The starting design is an 83-residue minibinder that lays its second strand along a strand of its target, an alphaproteobacterial tRNA (guanine-N(1)-)-methyltransferase, with nearby loops and its second helix also touching the surface. All structures and binding effects here are computed predictions, not experimental measurements.

Target: MTWKANILTLYPDIYPGYLGYSLLGKALEKKIWELNIYNLRDFGEGKHKTVDDKPFGGGAGMIIKPDILGDAIAETLIKNHDQQKLVYLSPKGKPFKQVDAEKFSQSNGVSILCGHFEGIDQRVIDIYEVEEISMGDYVLTGGEVASFAFLDAIIRLLPGVLGNEISIKDESFSDNLLEYPQYTKPQEYKNIKVPDVLLSGNHEKIAEWRREKSIEITEKNRPDLLKDKNTKK

Starting binder: MTTRFPISYREARRAVRRFRREEGGIGIAEYTVHRPGRRPYGKTGIGASADSLLAHLRAAVRRARREGRRPPTFTLRLTPAPR

The predicted pose of the binder on its target:
Amino acid sequence: MTWKANILTLYPDIYPGYLGYSLLGKALEKKIWELNIYNLRDFGEGKHKTVDDKPFGGGAGMIIKPDILGDAIAETLIKNHDQQKLVYLSPKGKPFKQVDAEKFSQSNGVSILCGHFEGIDQRVIDIYEVEEISMGDYVLTGGEVASFAFLDAIIRLLPGVLGNEISIKDESFSDNLLEYPQYTKPQEYKNIKVPDVLLSGNHEKIAEWRREKSIEITEKNRPDLLKDKNTKK
Amino acid sequence: MTTRFPISYREARRAVRRFRREEGGIGIAEYTVHRPGRRPYGKTGIGASADSLLAHLRAAVRRARREGRRPPTFTLRLTPAPR
């Protein structure tokens, strides 16, 4: 069963873009995953295919109209019967974490609404049970950029995309720890030497050093990851 | 392969199956769904199988029937998969 990404967007021509390169692009060629892109503009009103209007209650900007977005969802995404989650990538959503990428990779795929302007009408989220997911605490001009990172994080976890599944377990966020520092040749660069333990050939000591560094980096940059799960000493 | 005008689901199915037989598979499928009385919309499928493409076209026909509407027609542009 091929894993399917369905995207509803105002800018279909930017796809596959980044997703068509390297490991993700090879995975498309191997049909490990499939990318389906629907043009939201085609559901717009009038000569100019208008999709937006002013929000009730005032405020700057525009939002995507619910009747237009709802018609597009019903016609293009609802008929996807593989029980895919319908996702809207927005800073209002729950933070996207590695565990979420793992869950999506074990499903049949995902359908993505790419938002623009100041967002979408809440009734679309409520009616179609849209899962709101945040890719970070920042605002983008549209959901298309976020969809590249979102899909990259998920698709790399599909069988056959990466060459070494053990390396996935060593990556950042394994055991709620960030990745340890990495070194390669040359052994000395600008008077800084590779740590001796990494040159020792002692795999047990290397693993110990790497864990110590992962804890240190996590305490410095993401102490929140330790507070959630690091009550066991 | 590129259709010059909108065709029925049956015609699309035959065209897609012929393309798969002659070219070995679909790399990119671009198509427009022409809905009577409504604005047509476009879809692009990349890495899609012929079966996946035809399932969408069939679903569009069945949706129109459930709503009491005339069936849609389709224009297609198919690019072969790399060998």
């Amino acid at each position: 069963m091929t894993w399917k990404a369905n995207i509803l967007t105002l800018y279909p021509d930017i796809y596959p873009g980044y997703l068509g390169y390297s490991l993700l692009g090879k995975a498309l060629e191997k049909k490990i995953w499939e990318l389906n892109i629907y043009n939201l503009r085609d559901f717009g009103e009038g000569k100019h295919k208008t999709v937006d209007d002013k929000p009730f209650g005032g405020g700057a900007g525009m939002i995507i109209k619910p009747d237009i977005l709802g018609d597009a969802i019903a016609e293009t995404l609802i008929k996807n019967h593989d029980q895919q989650k319908l996702v809207y990538l927005s800073p209002k959503g729950k933070p996207f974490k590695q565990v979420d990428a793992e869950k999506f990779s074990q499903s049949n795929g995902v359908s993505i609404l790419c938002g623009h302007f100041e967002g979408i009408d809440q009734r679309v989220i409520d009616i179609y049970e849209v899962e709101e997911i945040s890719m970070g605490d920042y605002v983008l001009t549209g959901g298309e950029v976020a969809s590249f990172a979102f899909l990259d994080a998920i698709i790399r976890l599909l069988p056959g995309v990466l060459g070494n599944e053990i390396s996935i377990k060593d990556e950042s966020f394994s055991d709620n720890l960030l990745e340890y520092p990495q070194y390669t040749k040359p052994q000395e660069y600008k008077n800084i030497k590779v740590p001796d333990v990494l040159l020792s050939g002692n795999h047990e000591k290397i693993a110990e050093w790497r864990r110590e560094k992962s804890i240190e980096i996590t305490e410095k940059n993401r102490p929140d990851l330790l507070k959630d799960k690091n009550t066991k000493k | 392969m590129t259709t010059r005008f909108p065709i029925s689901y049956r015609e699309a199915r035959r065209a897609v199956r012929r393309f798969r037989r002659e070219e070995g598979g679909i790399g990119i499928a671009e198509y427009t769904v022409h809905r009577p009385g409504r604005r047509p919309y476009g879809k692009t499928g990349i890495g899609a199988s012929a079966d996946s493409l035809l399932a969408h076209l069939r679903a569009a026909v069945r949706r129109a029937r459930r709503e009491g509407r005339r069936p849609p027609t389709f224009t297609l542009r198919l690019t072969p998969a790399p060998r």

Binder G42, T44 and I46 pair backbone to backbone with target N39, I37 and L35. Near one end of this strand, binder R35, R38 and R63 form salt bridges with an acidic patch, target D71 and E75. At the other, the backbones of binder I26 and A48 hydrogen-bond to target K31.

The first design carries R35→W/I46→Y. Binder R35 rests on target F43 and pairs with D71, while I46 nestles against target P16, L28 and L35. Predicted binding is much weaker than for the start. Y46 keeps the isoleucine's contacts, but W35 finds no lasting partner, binder R38 loses its own bridge to target D71, and binder R39 loses part of its hold. The damage seems to lie in the arginine loop, though the swaps cannot be separated.

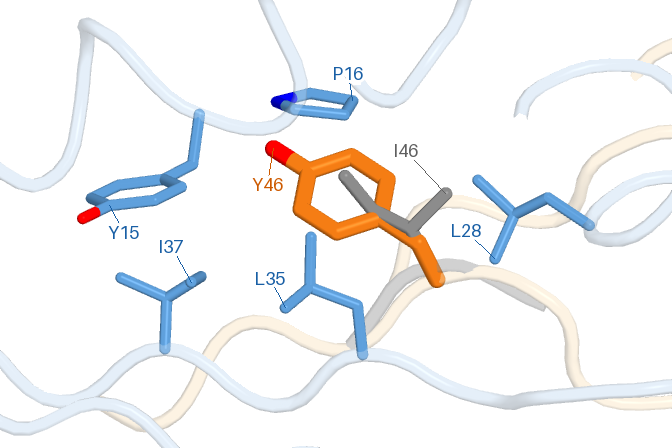
The I46→Y swap near target P16, L28 and L35, with the old side chain gray, the new one orange and target residues blue. Each close-up shows one of several predicted models, with close polar atoms joined by dashes; the text goes by what most predictions agree on, which may be fewer bonds.

A48→R changes a loop alanine whose backbone hydrogen-bonds to target K31. This makes predicted binding far weaker, and the binder can no longer be placed reliably. There may be too little room for arginine where the loop meets the target, but no dependable contacts are available to check that.

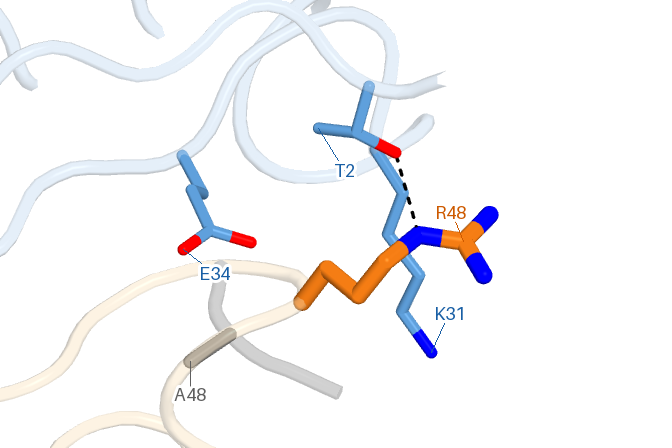
The A48→R swap with target T2, K31 and E34.

In R39→H, the outgoing arginine lies against target D42 and the like-charged K49, and hydrogen-bonds to the backbone of G44 and G46. Predicted binding is weaker. Histidine makes only a hydrogen bond to target K49, while binder R35 gains a salt bridge to target E75. The ring may suit this loop less well than a flexible side chain.

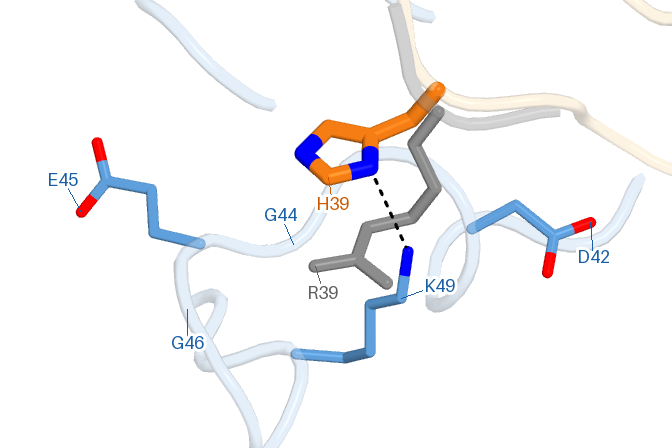
The R39→H swap beside target D42, G44, G46 and K49.

G45→V/I46→S alters neighbors on the pairing strand, where G45 only grazes target L35 and N36 and I46 covers target P16, L28 and L35. The result is much weaker predicted binding, with no trustworthy placement. A small polar serine probably leaves the hydrophobic patch uncovered, although the valine may contribute too.

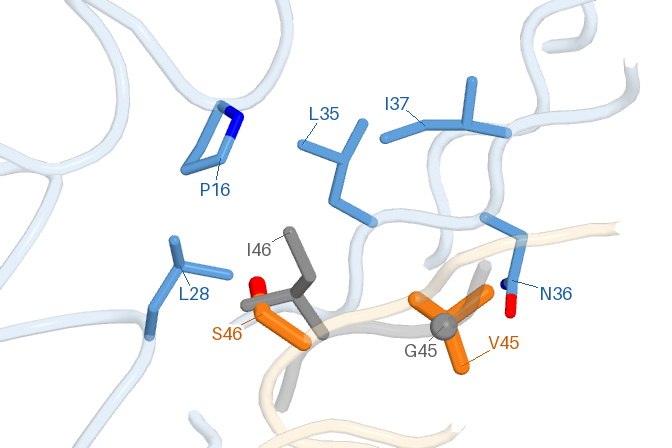
G45→V/I46→S laid onto the earlier design's pose, with target P16, L28, L35 and N36.

Still working from the start, G25→D/G42→R replaces two glycines. Binder G25 has no regular partner, and G42 bonds through its backbone to target N39 and D42. Predicted binding is stronger, and this becomes the best design so far. R42 keeps those backbone bonds, lies along N39 and forms a salt bridge with D42, despite the positive target K49 nearby. D25 settles against target K31. Both new charges complement their partners, so either or both could account for the gain.

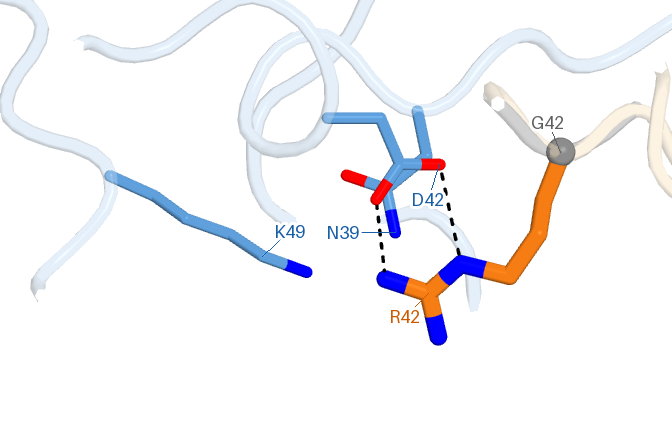
The G42→R swap with target N39, D42 and K49.

On that background, R42→S/R63→E removes the new arginine from target N39 and D42, along with a helix arginine that bonds to the backbone of target A74, pairs with E75 and touches K79. Predicted binding comes out far weaker. S42 hydrogen-bonds to D42 but loses the salt bridge and the backbone pairing with N39. E63 pairs with K79 and leaves A74 and E75, while binder R38 and R39 rearrange their contacts. Positive charge likely suits these acidic sites better, but neither swap is tested alone.

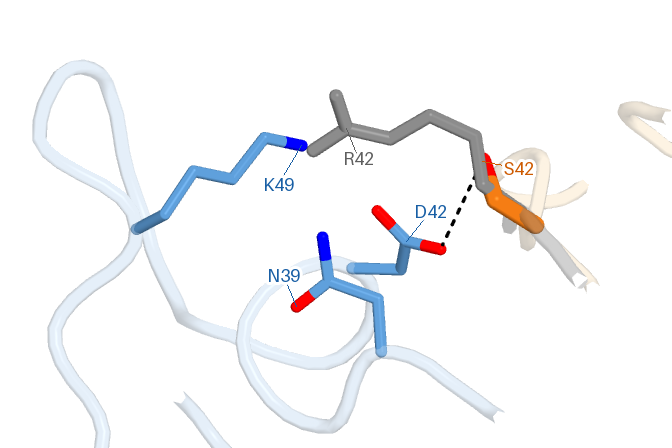
The R42→S swap with target N39, D42 and K49.

I46→V trims a carbon from the side chain lying on target P16, L28 and L35. Predicted binding is about the same as for the best design so far, which keeps its isoleucine. Valine preserves the backbone pairing with L35, though its side chain reaches only P16. A smaller branched hydrophobic residue, well suited to a strand, appears to be enough.

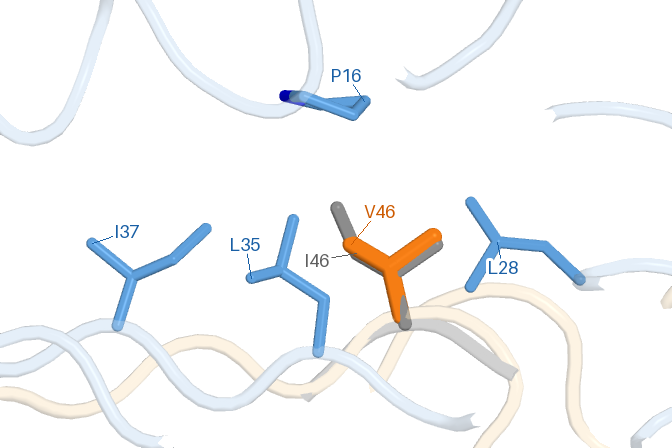
The I46→V swap against target P16, L28 and L35.

R39→Y/A55→V replaces the arginine that spans target D42, G44, G46 and K49, together with a helix alanine that has no consistent target contact. Here predicted binding is much weaker. Y39 touches only K49, V55 just brushes target H81, and binder R63 loses its bond to the backbone of target A74. A ring may fit poorly at 39, or valine, which is less favorable in helices than alanine, may disturb the helix carrying R63.

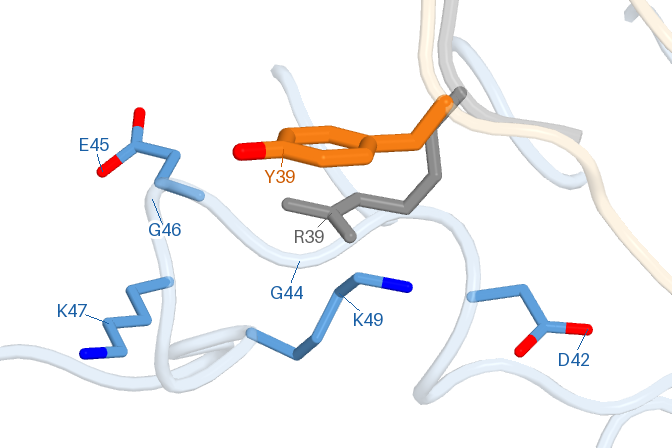
The R39→Y swap beside target D42, G44, G46 and K49.

S52→R lengthens a helix residue that hydrogen-bonds to target E34. The swap gives weaker predicted binding. Arginine does form a salt bridge with E34, but it also presses against target K4. Repulsion from that lysine, or the added bulk, plausibly outweighs the new ion pair.

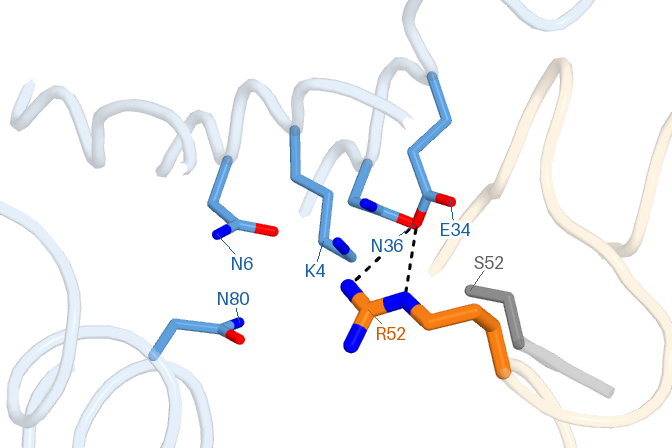
The S52→R swap near target K4 and E34.

Y41→Q exchanges a tyrosine that sits among target D42, F43, E75 and T76 and hydrogen-bonds to E75. Predicted binding is far weaker, and no convincing arrangement of the complex emerges. Glutamine can hydrogen-bond, but it lacks the broad aromatic face that probably anchors this end of the strand.

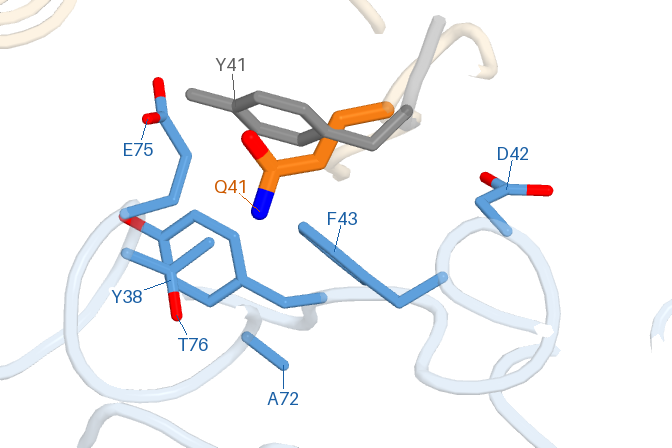
Y41→Q laid onto the earlier design's pose, with target D42, F43, E75 and T76.

R39→G removes altogether the side chain that reaches target D42, G44, G46 and K49. Predicted binding is essentially unchanged, and the swap is not carried forward. Glycine makes no persistent contact, and binder R42 is no longer close to target K49. The arginine's contacts may be roughly offset by its repulsion from K49. Lost contacts alone therefore do not explain why histidine fares poorly, although that design also lacked D25 and R42.

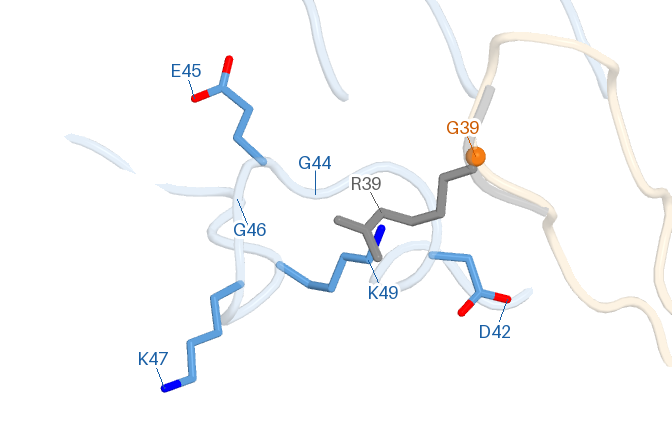
The R39→G swap beside target D42, G44, G46 and K49.

R39→D/S49→Y reverses the charge of the same arginine beside target D42 and K49, and enlarges a binder loop serine with no stable target contact. Much weaker predicted binding follows, with the binder's position left uncertain. Aspartate could be repelled by target D42 and E45, or tyrosine could crowd its own loop, and there are no reliable contacts to decide between them.

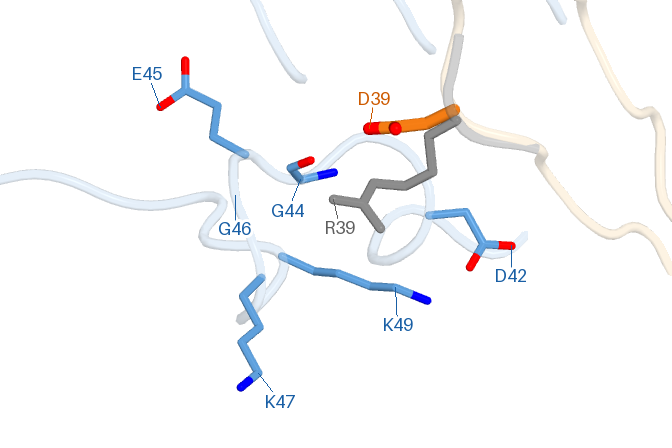
R39→D laid onto the earlier design's pose, with target D42, E45 and K49.

G45→S adds a side chain to the strand glycine that lightly touches target L35 and N36. With it, predicted binding is stronger, and S45 joins D25 and R42 in the best design so far. The serine hydrogen-bonds to N36, and binder K43 gains a hydrogen bond to target Y38. A small hydroxyl is a natural partner for the asparagine amide, and replacing glycine may also steady the strand.

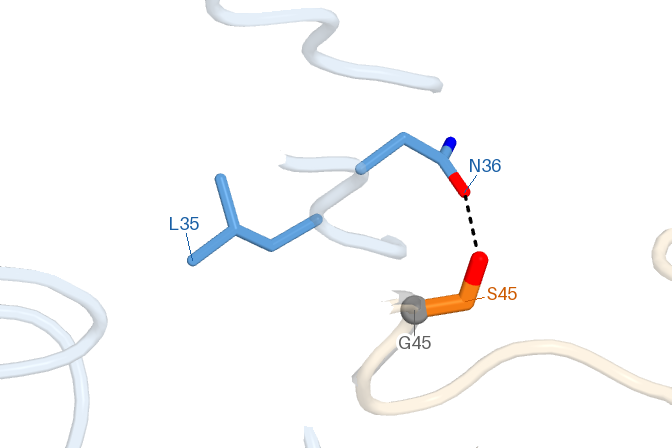
The G45→S swap with target L35 and N36.

Y41→L returns to the tyrosine, which now touches target Y38 as well as D42, F43, E75 and T76. Against the best design so far, predicted binding is weaker. Leucine holds on to F43 alone and cannot hydrogen-bond to E75, while binder R63 picks up a bond to target N80. The loss is milder than with glutamine, albeit on a different background, suggesting that hydrophobic bulk does part of the tyrosine's job.

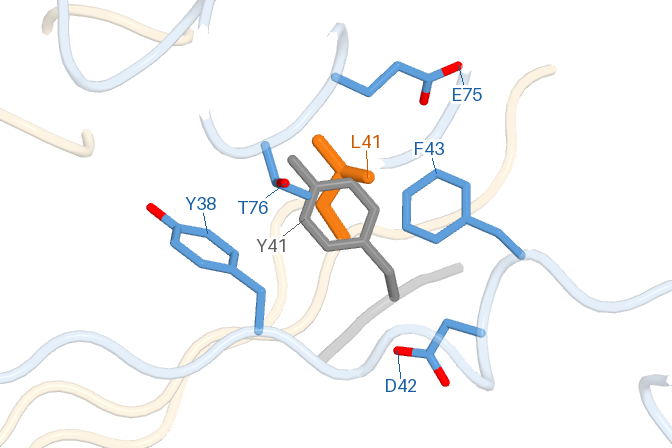
The Y41→L swap among target Y38, F43, E75 and T76.

K43→A shortens a strand lysine that lies across target N36 and Y38 and hydrogen-bonds to both. Predicted binding is stronger, and the swap is kept. Alanine still touches Y38, and binder H56 now rests on target N36 and hydrogen-bonds to it. The long lysine may have been keeping this helix histidine from a useful contact.

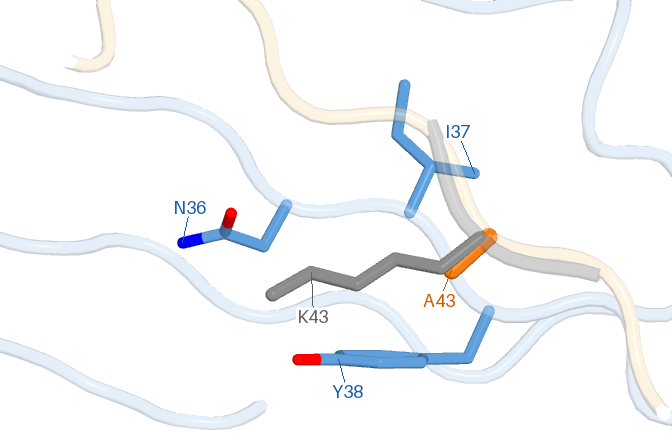
The K43→A swap with target N36, I37 and Y38.

The best design overall carries G25→D/G42→R/K43→A/G45→S. Its predicted binding is much stronger than that of the start, and its interface is modelled with confidence.

Its sequence: MTTRFPISYREARRAVRRFRREEGDIGIAEYTVHRPGRRPYRATSIGASADSLLAHLRAAVRRARREGRRPPTFTLRLTPAPR

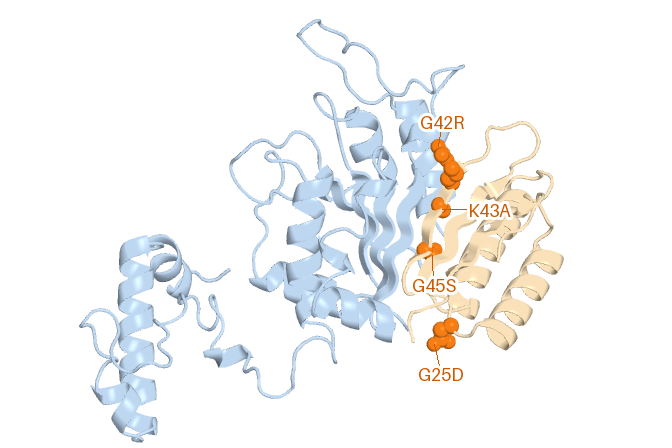
The whole final complex, with the target pale blue, the binder pale orange and the side chains that differ from the start as orange spheres.

For this target, the predictions favor a binder strand that pairs through positions 42, 44 and 46 with target N39, I37 and L35, anchored at each end. Tyrosine does best of the residues tried at 41, against target F43 and E75, while isoleucine or valine serves at 46, by target P16. Between them, small side chains are favored: serine at 45 to bond with target N36, and alanine at 43, which appears to let binder H56 reach the same asparagine.

Around the strand, the favored designs set arginines at 35, 42 and 63 against target D71, D42 and E75, and aspartate at 25 by target K31, although the evidence for each comes from paired swaps. Binder position 39 accepts arginine or glycine, whereas designs with a ring or an acid there fare worse. The predictions also argue against arginine in place of binder A48 or S52, against giving up the aromatic ring at 41 and, less certainly, against a small polar residue at 46.